A tryptophan in a loop near the C-terminus of the target, the ribosomal silencing factor RsfS from Chloroflexota, meets all three CDRs of the starting nanobody. All structures and outcomes described here are computed rather than measured.

Target sequence: MHTCAGPWQRPTRAGARACTRRTDLDTTERARRIADILTDKLAEDIMVLDLRGTTIVADYFVICSGTSERQLKALVDALMEQMDAEKMPALRVEGSPESGWILVDFGGVIVHIFSPERRAYYRLEQLWSGAKVVVRIA

Starting nanobody: EVQLVESGGGVVQPGGSLRLSCAASGFTDDASIMAWYRQAAGIERELIASILSSGSAFYVDSVKGRFTISRDNSENTMYLQMNSLRAEDTGLYYCARLNPRRPDNHYWGQGTLVTVSS

Predicted starting complex, target first:
Amino acid sequence: MHTCAGPWQRPTRAGARACTRRTDLDTTERARRIADILTDKLAEDIMVLDLRGTTIVADYFVICSGTSERQLKALVDALMEQMDAEKMPALRVEGSPESGWILVDFGGVIVHIFSPERRAYYRLEQLWSGAKVVVRIA
Amino acid sequence: EVQLVESGGGVVQPGGSLRLSCAASGFTDDASIMAWYRQAAGIERELIASILSSGSAFYVDSVKGRFTISRDNSENTMYLQMNSLRAEDTGLYYCARLNPRRPDNHYWGQGTLVTVSS
């Protein structure tokens, strides 16, 4: 249950006012913001996959590449900092720049940051036969 | 202890068939992707087919129509039926269990060799 309740929808009901937290409203908007941050930080080959209706793993994957361990770390740090400042903090981070695959979980949106070698090795984006590519930035 | 064991490889003539199996054990997680990768000499492993727990499958173009991936969730086993084999299908075939929510939780078998001699 959300901490902000919203009987603002029905004026004839007795009830507390509610607000809707941004983190609960729209995974599409979250995915879009994440893609913008990655673009601003010069991530390569950004791809946003819409998984809704194909799996319960997530609503969206955001997949991108960084050309060095330093860039992979910089992408993760920028994403974590900026999303936290917008009240959409990551739930968890897995992997490492040294491994070439970092996962940042924002609930319904999962971000995969790869070295180019690890991205080609796993071909994660090709595993979802029903997914729609809604953004592709080279 | 987590383990994937492939079997069913062998030597076959062009146009022949083989059925590969991958028995998985020690896993506690049911929400996984199972996949077959192929490694030809001098090349890094390439994805050839994958299957979701729902049974939905993906195939790369070079095997589509010739290979069929399937899984038996009750026996925790995945299969690859390979028909109309060609010389270029020769390679080491790896079973993989992938978790798209945990990059460090990817598991590989030891591989089973398929040789298509022309």

Numbering is sequential along each chain, not by an antibody scheme. The tryptophan, Trp128, follows a largely helical stretch of the target from Arg118 to Leu127, which the binder's framework, CDR1 and CDR2 contact. CDR3 reaches target strands bearing Phe61, Arg92, Glu94, Trp101 and Leu103. Substitutions are always in the binder, and their contact partners always in the target. Each variant is made from and compared with the reference, the best design so far.

P100H replaces a CDR3 proline that rests against target Val57, Phe61 and Trp128. If it is introduced, the predicted verdict for binding is severe impairment. No reliable complex emerges; a larger, polar ring may fit this hydrophobic patch poorly, and the loop loses proline's rigidity.

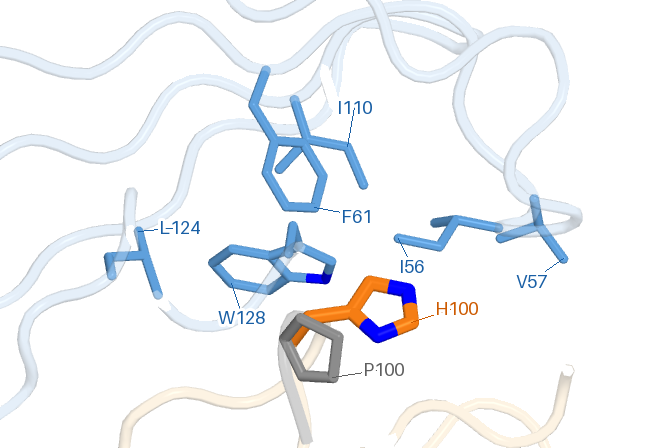
P100H near target Val57, Phe61 and Trp128, with the old side chain gray, the new one orange and target residues blue. Dashes in these pictures mark polar contacts in a single prediction; the text follows the consensus of the predictions, so the two can differ.

The next variant combines L52I in CDR2 with R101W, R102S and H106L in CDR3. Leu52 touches target Trp128, Arg101 contacts Val57 and Ile110 and pairs with Asp105, Arg102 pairs with Glu94, and His106 grazes Tyr122. The variant is predicted to associate about as readily as the reference, which is retained. Ile52 keeps the Trp128 contact, the new tryptophan meets Ile56, Phe61 and Ile110, Ser102 hydrogen-bonds to Glu94, and Leu106 lies against Tyr122. Added packing may offset the lost salt bridges.

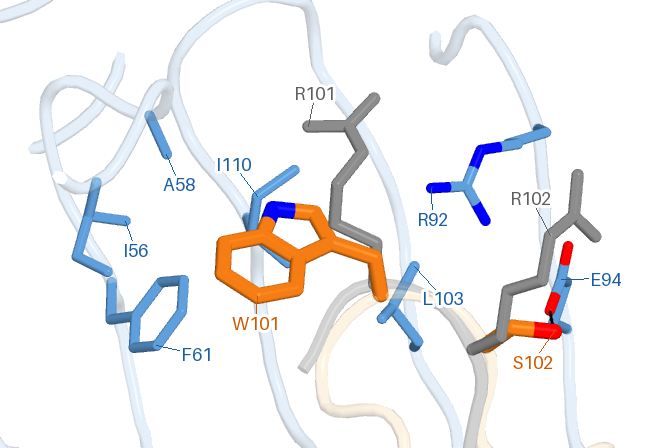
R101W and R102S with target Ile56, Phe61, Arg92, Glu94 and Ile110.

I33V shortens a CDR1 side chain that contacts target Leu127 and Trp128. If it goes ahead, the reference is expected to remain the better binder. The variant cannot be placed with confidence, but valine plausibly covers too little of this nonpolar surface.

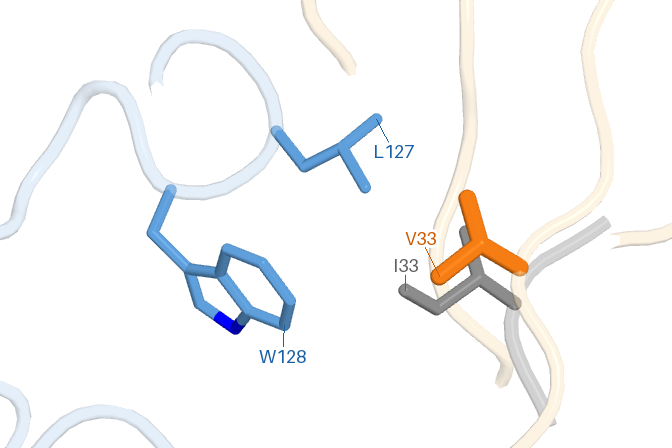
I33V beside target Leu127 and Trp128.

H106D puts an acid where the CDR3 histidine brushes target Tyr122. The computed verdict is a large impairment of binding. With no dependable model of the complex, one can only infer that a carboxylate is costly beside an aromatic surface.

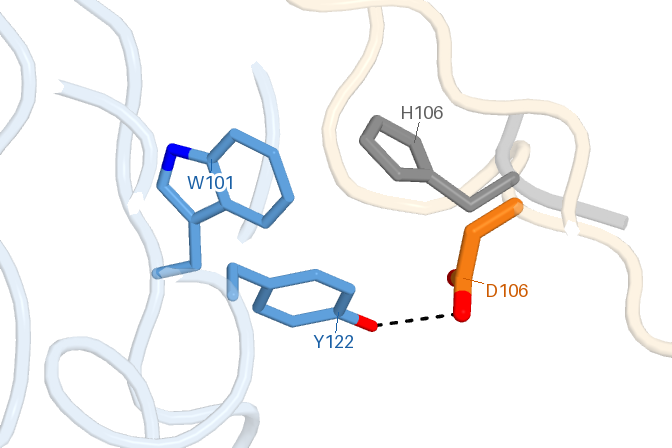
H106D near target Trp101 and Tyr122.

S50W, R101I, P103L and H106V arrive together. Ser50 in CDR2 and His106 skim target Leu127 and Tyr122 respectively, Arg101 pairs with Asp105, and Pro103 in CDR3 lies on target Glu94, Trp101 and Leu103. This variant is modelled to associate less readily than the reference. Its placement is uncertain; crowding at position 50 is possible, but no substitution can be singled out.

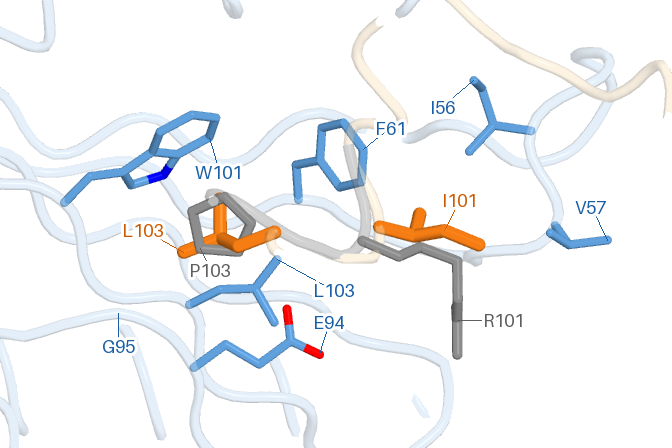
R101I and P103L with target Val57, Phe61, Glu94 and Trp101.

A57L enlarges a CDR2 alanine that only just reaches target Ser129. If it goes ahead, the reference is predicted to be far outperformed as a binder, and A57L is carried forward. Leu57 makes no persistent contact with the target, so the contacts do not explain the gain.

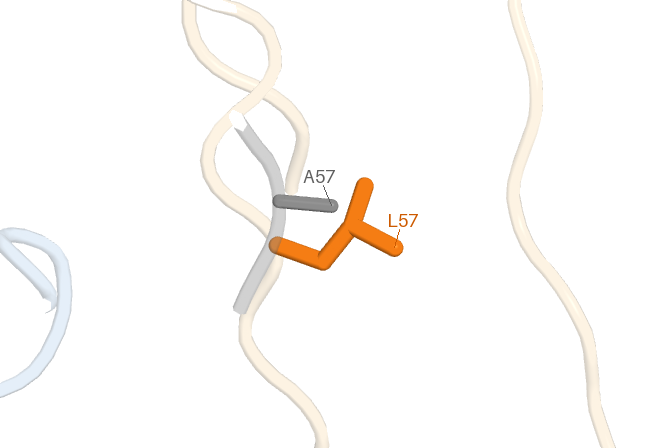
A57L, with no target residue close enough to be drawn.

L52M, F58L and P103N alter the leucine on target Trp128, the CDR2 phenylalanine on Arg123, Gln126 and Leu127, and the proline on Glu94, Trp101 and Leu103. With these introduced, predicted binding is greatly impaired. No trustworthy complex results. Losing an aromatic ring on the helix or adding an amide on the strands could each contribute.

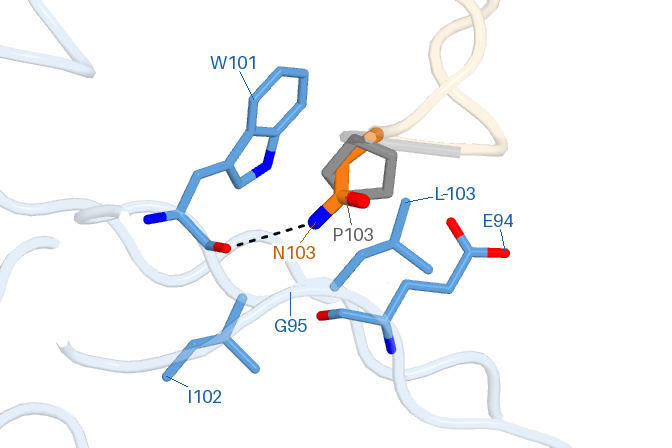
P103N with target Glu94, Trp101 and Leu103.

F58Y, N99D, R101F and P103L change the same phenylalanine and proline, an asparagine that grazes target Trp101, and the arginine that pairs with Asp105 but lies near the like charge of Arg92. The variant is predicted to associate more readily than the reference and replaces it. Tyr58 adds a hydrogen bond to Arg123, while Asp99 has no lasting contact. Phe101 settles among target Leu51, Val57, Ala58, Phe61, Ile110 and Trp128, a pocket that seems suited to an uncharged ring. The binder's Leu103 preserves the proline's packing and adds a backbone hydrogen bond to Glu94, presumably through the amide hydrogen that proline lacks. This variant alone cannot apportion the credit.

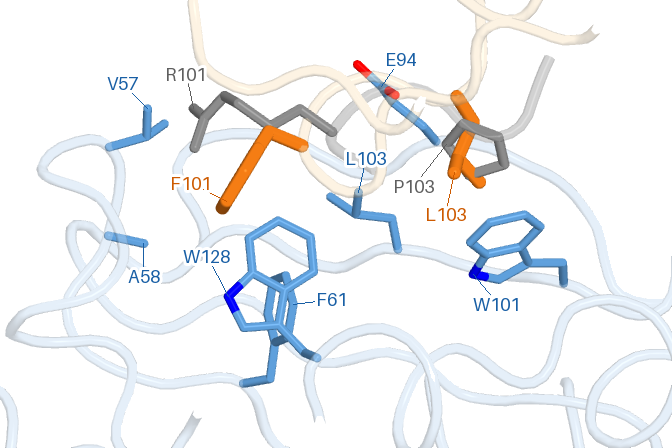
R101F and P103L among target Val57, Phe61, Glu94, Trp101 and Trp128.

S50T, F101R and L103W affect a serine now resting on target Leu127, the pocket phenylalanine, and the leucine on Glu94 and Trp101. If they go ahead, the reference is expected to be much the better binder. The bound arrangement is unresolved; charge in the pocket and excess bulk at position 103 are both plausible causes.

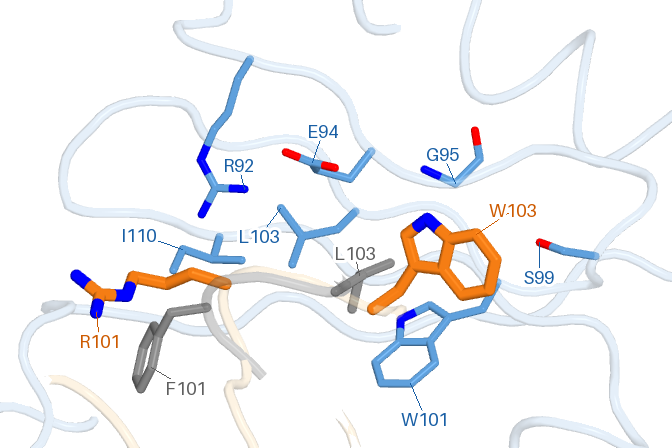
F101R and L103W with target Arg92, Glu94, Trp101 and Ile110.

L52N, S54D and L103P replace the leucine on target Trp128, a CDR2 serine without a regular partner, and the leucine bonded to Glu94. The predicted verdict for binding is impairment. Asn52 stays on Trp128 and hydrogen-bonds to the Leu127 backbone, and Asp54 meets Thr55. However, the backbone bonds from position 103 to Glu94 and from Pro100 to His112 disappear, which may outweigh those gains.

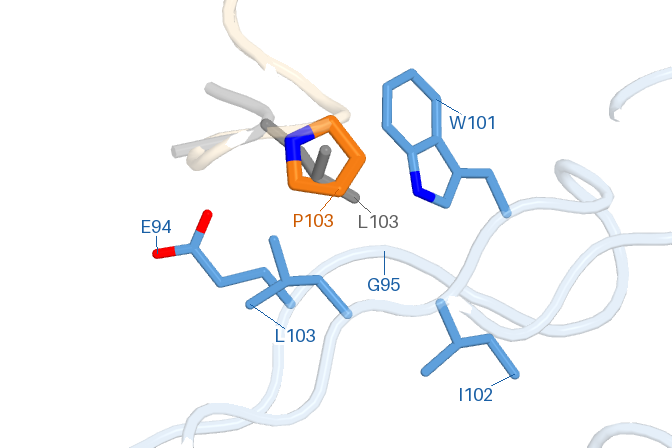
L103P beside target Glu94, Gly95, Trp101 and Leu103.

A31I enlarges a CDR1 alanine that has no stable target contact. The variant is computed to associate about as readily as the reference and is not kept. Ile31 reaches target Val57, but this contact apparently adds little.

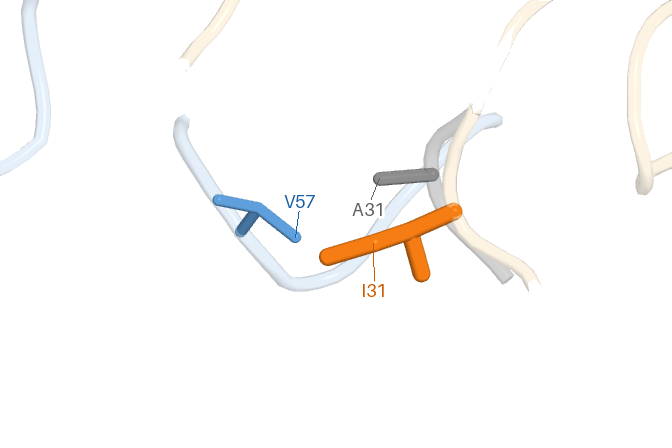
A31I next to target Val57.

S54D, L98F and H106D change the unengaged serine, a CDR3 leucine on target Tyr122, and the histidine now lying on Trp101. If they go ahead, the reference is predicted to bind far better. Phe98 contacts Tyr122 and Leu127, Asp54 grazes Thr54, and Asp106 leaves Trp101 and scarcely reaches Tyr122. The binder's Tyr58 also loses Arg123. H106D is the leading suspect, given its earlier effect alone.

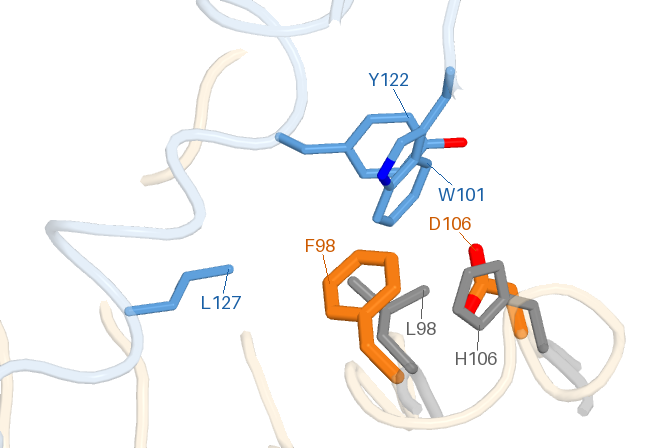
L98F and H106D with target Trp101, Tyr122 and Leu127.

S50R, Y58F and F101R replace the serine on target Leu127, the tyrosine bonded to Arg123, and the pocket phenylalanine. Their introduction brings a large impairment in modelled binding, and no convincing complex forms. Both arginines would face largely nonpolar surfaces, a likely penalty, although the lost hydroxyl may also matter.

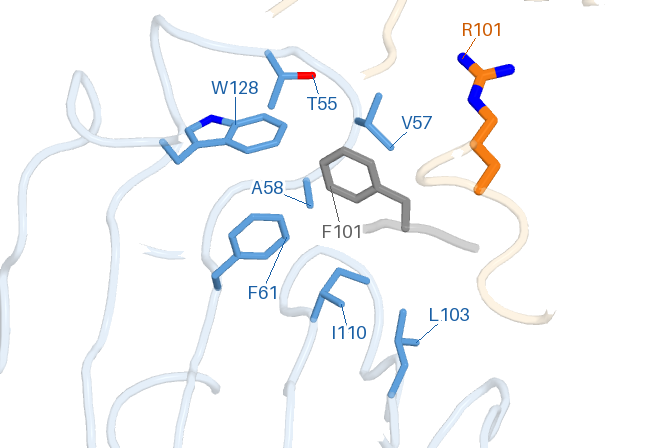
F101R near target Val57, Phe61, Ile110 and Trp128, with the variant laid onto the reference's pose.

P100F, F101L and L103S act on the proline against target Phe61, Leu124 and Trp128, the pocket phenylalanine, and the leucine on Glu94 and Trp101. This variant is predicted to associate far less readily than the reference. Phe100 gains Trp101 and Tyr122 but leaves Trp128, and Ser103 adds hydrogen bonds to Glu94 and Gly95. Leu101 packs only against Phe61, suggesting an underfilled pocket for which the new contacts cannot compensate.

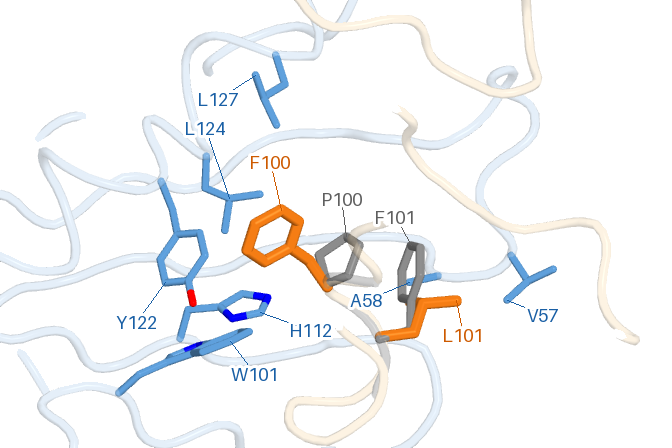
F101L and P100F with target Val57, Trp101, His112, Tyr122 and Leu124.

L52N alone exchanges the leucine on target Trp128 for a polar residue of similar size. If it goes ahead, the reference is expected to be by far the stronger binder. The variant has no well-defined placement. Since isoleucine is tolerated in an earlier combination, the indole probably prefers a branched hydrophobic neighbour.

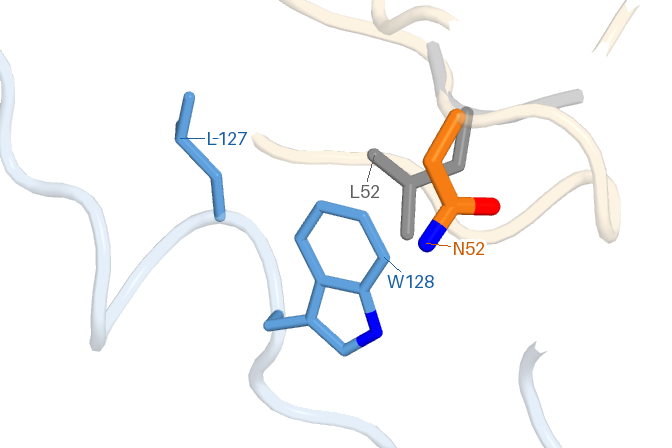
L52N near target Leu127 and Trp128, with the variant laid onto the reference's pose.

L103P alone restores proline where leucine contacts target Glu94, Trp101 and Leu103. The computed verdict for binding is severe impairment. Proline keeps that packing, but the backbone bond to Glu94 goes, as does the one from Pro100 to His112, suggesting that main-chain pairing helps seat CDR3. L52N and L103P each cost more alone than they do together with S54D, a result the contacts do not clearly explain.

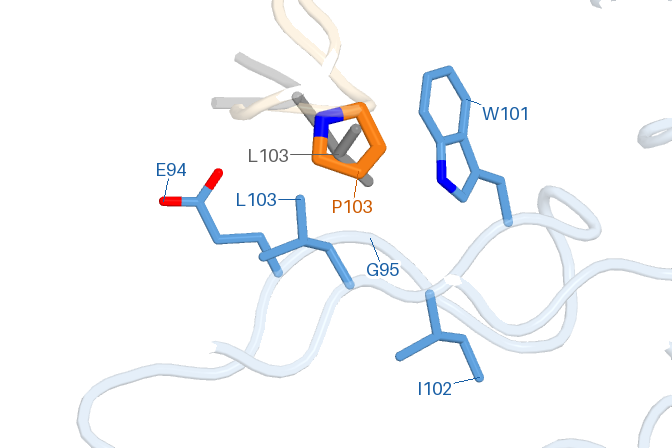
L103P with target Glu94, Gly95, Trp101 and Leu103.

A31I, I33W and S54D change two residues without steady partners and the isoleucine on target Leu127 and Trp128. The variant is predicted to associate more readily than the reference, and all three substitutions are kept. Trp33 spans Tyr122, Leu124 and Leu127, whereas Ile31 has no persistent contact and Asp54 only brushes Thr54 and Trp128. The binder's Tyr37 and Ser56 gain hydrogen bonds to the backbone of Tyr121 and Ser129 respectively, while its Leu47, Ser50 and Tyr58 lose their packing against Leu127. Broader coverage of the helix by Trp33 would fit the loss seen with valine, but no variant isolates it.

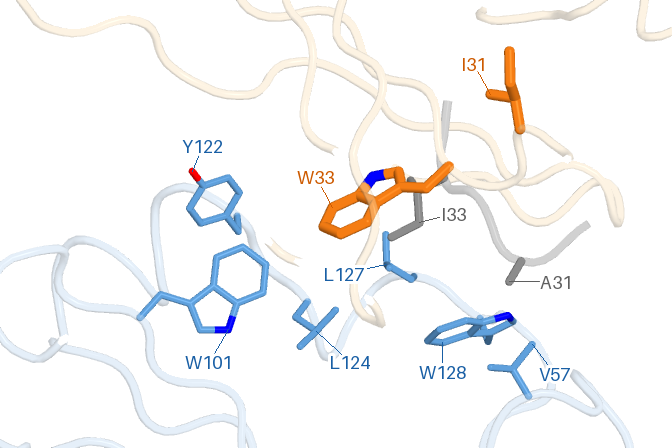
I33W and A31I with target Val57, Tyr122, Leu124, Leu127 and Trp128.

This design is the best overall and is predicted to bind far better than the start, with a confidently modelled interface. It carries A31I, I33W, S54D, A57L, F58Y, N99D, R101F and P103L.

Final nanobody: EVQLVESGGGVVQPGGSLRLSCAASGFTDDISWMAWYRQAAGIERELIASILSDGSLYYVDSVKGRFTISRDNSENTMYLQMNSLRAEDTGLYYCARLDPFRLDNHYWGQGTLVTVSS

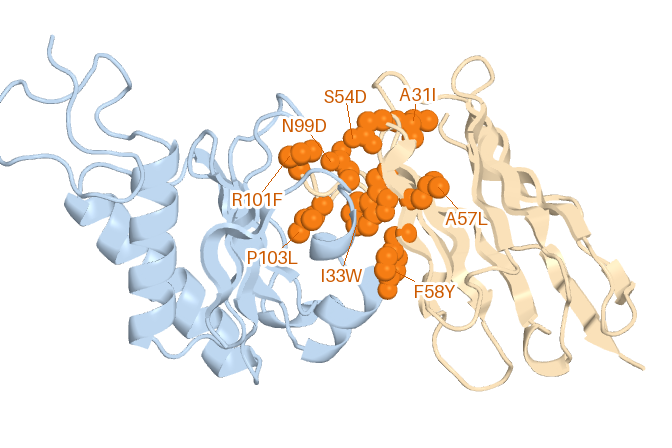
The whole final complex, with the target pale blue, the binder pale orange and side chains that differ from the start as orange spheres.

The predictions favor a binder that covers the nonpolar surface of RsfS and secures CDR3 through its backbone. In CDR3 this means a compact proline at 100 against target Phe61 and Leu124, an aromatic ring at 101 among Val57, Phe61 and Trp128, and leucine at 103 on Trp101 and Leu103. These three positions make backbone hydrogen bonds to target His112, Arg92 and Glu94 respectively. Along the helix and the following loop, the favored combination is a large aromatic at 33, a branched hydrophobic residue at 52, and tyrosine at 58 on target Arg123 and Gln126. The framework supports these by contacting Tyr121 and pairing its Glu44 with Arg118. Leucine at binder position 57 is also strongly favored, for reasons the interface does not reveal.

The predictions argue against histidine at 100, aspartate at 106, asparagine at 52, valine at 33 and a return to proline at 103. Less certainly, because they appear only in combinations, they disfavor enlarging Ser50, placing phenylalanine at 100, and replacing Phe101 with arginine or leucine. Extra contacts elsewhere do not appear to make up for lost pocket packing or backbone bonds.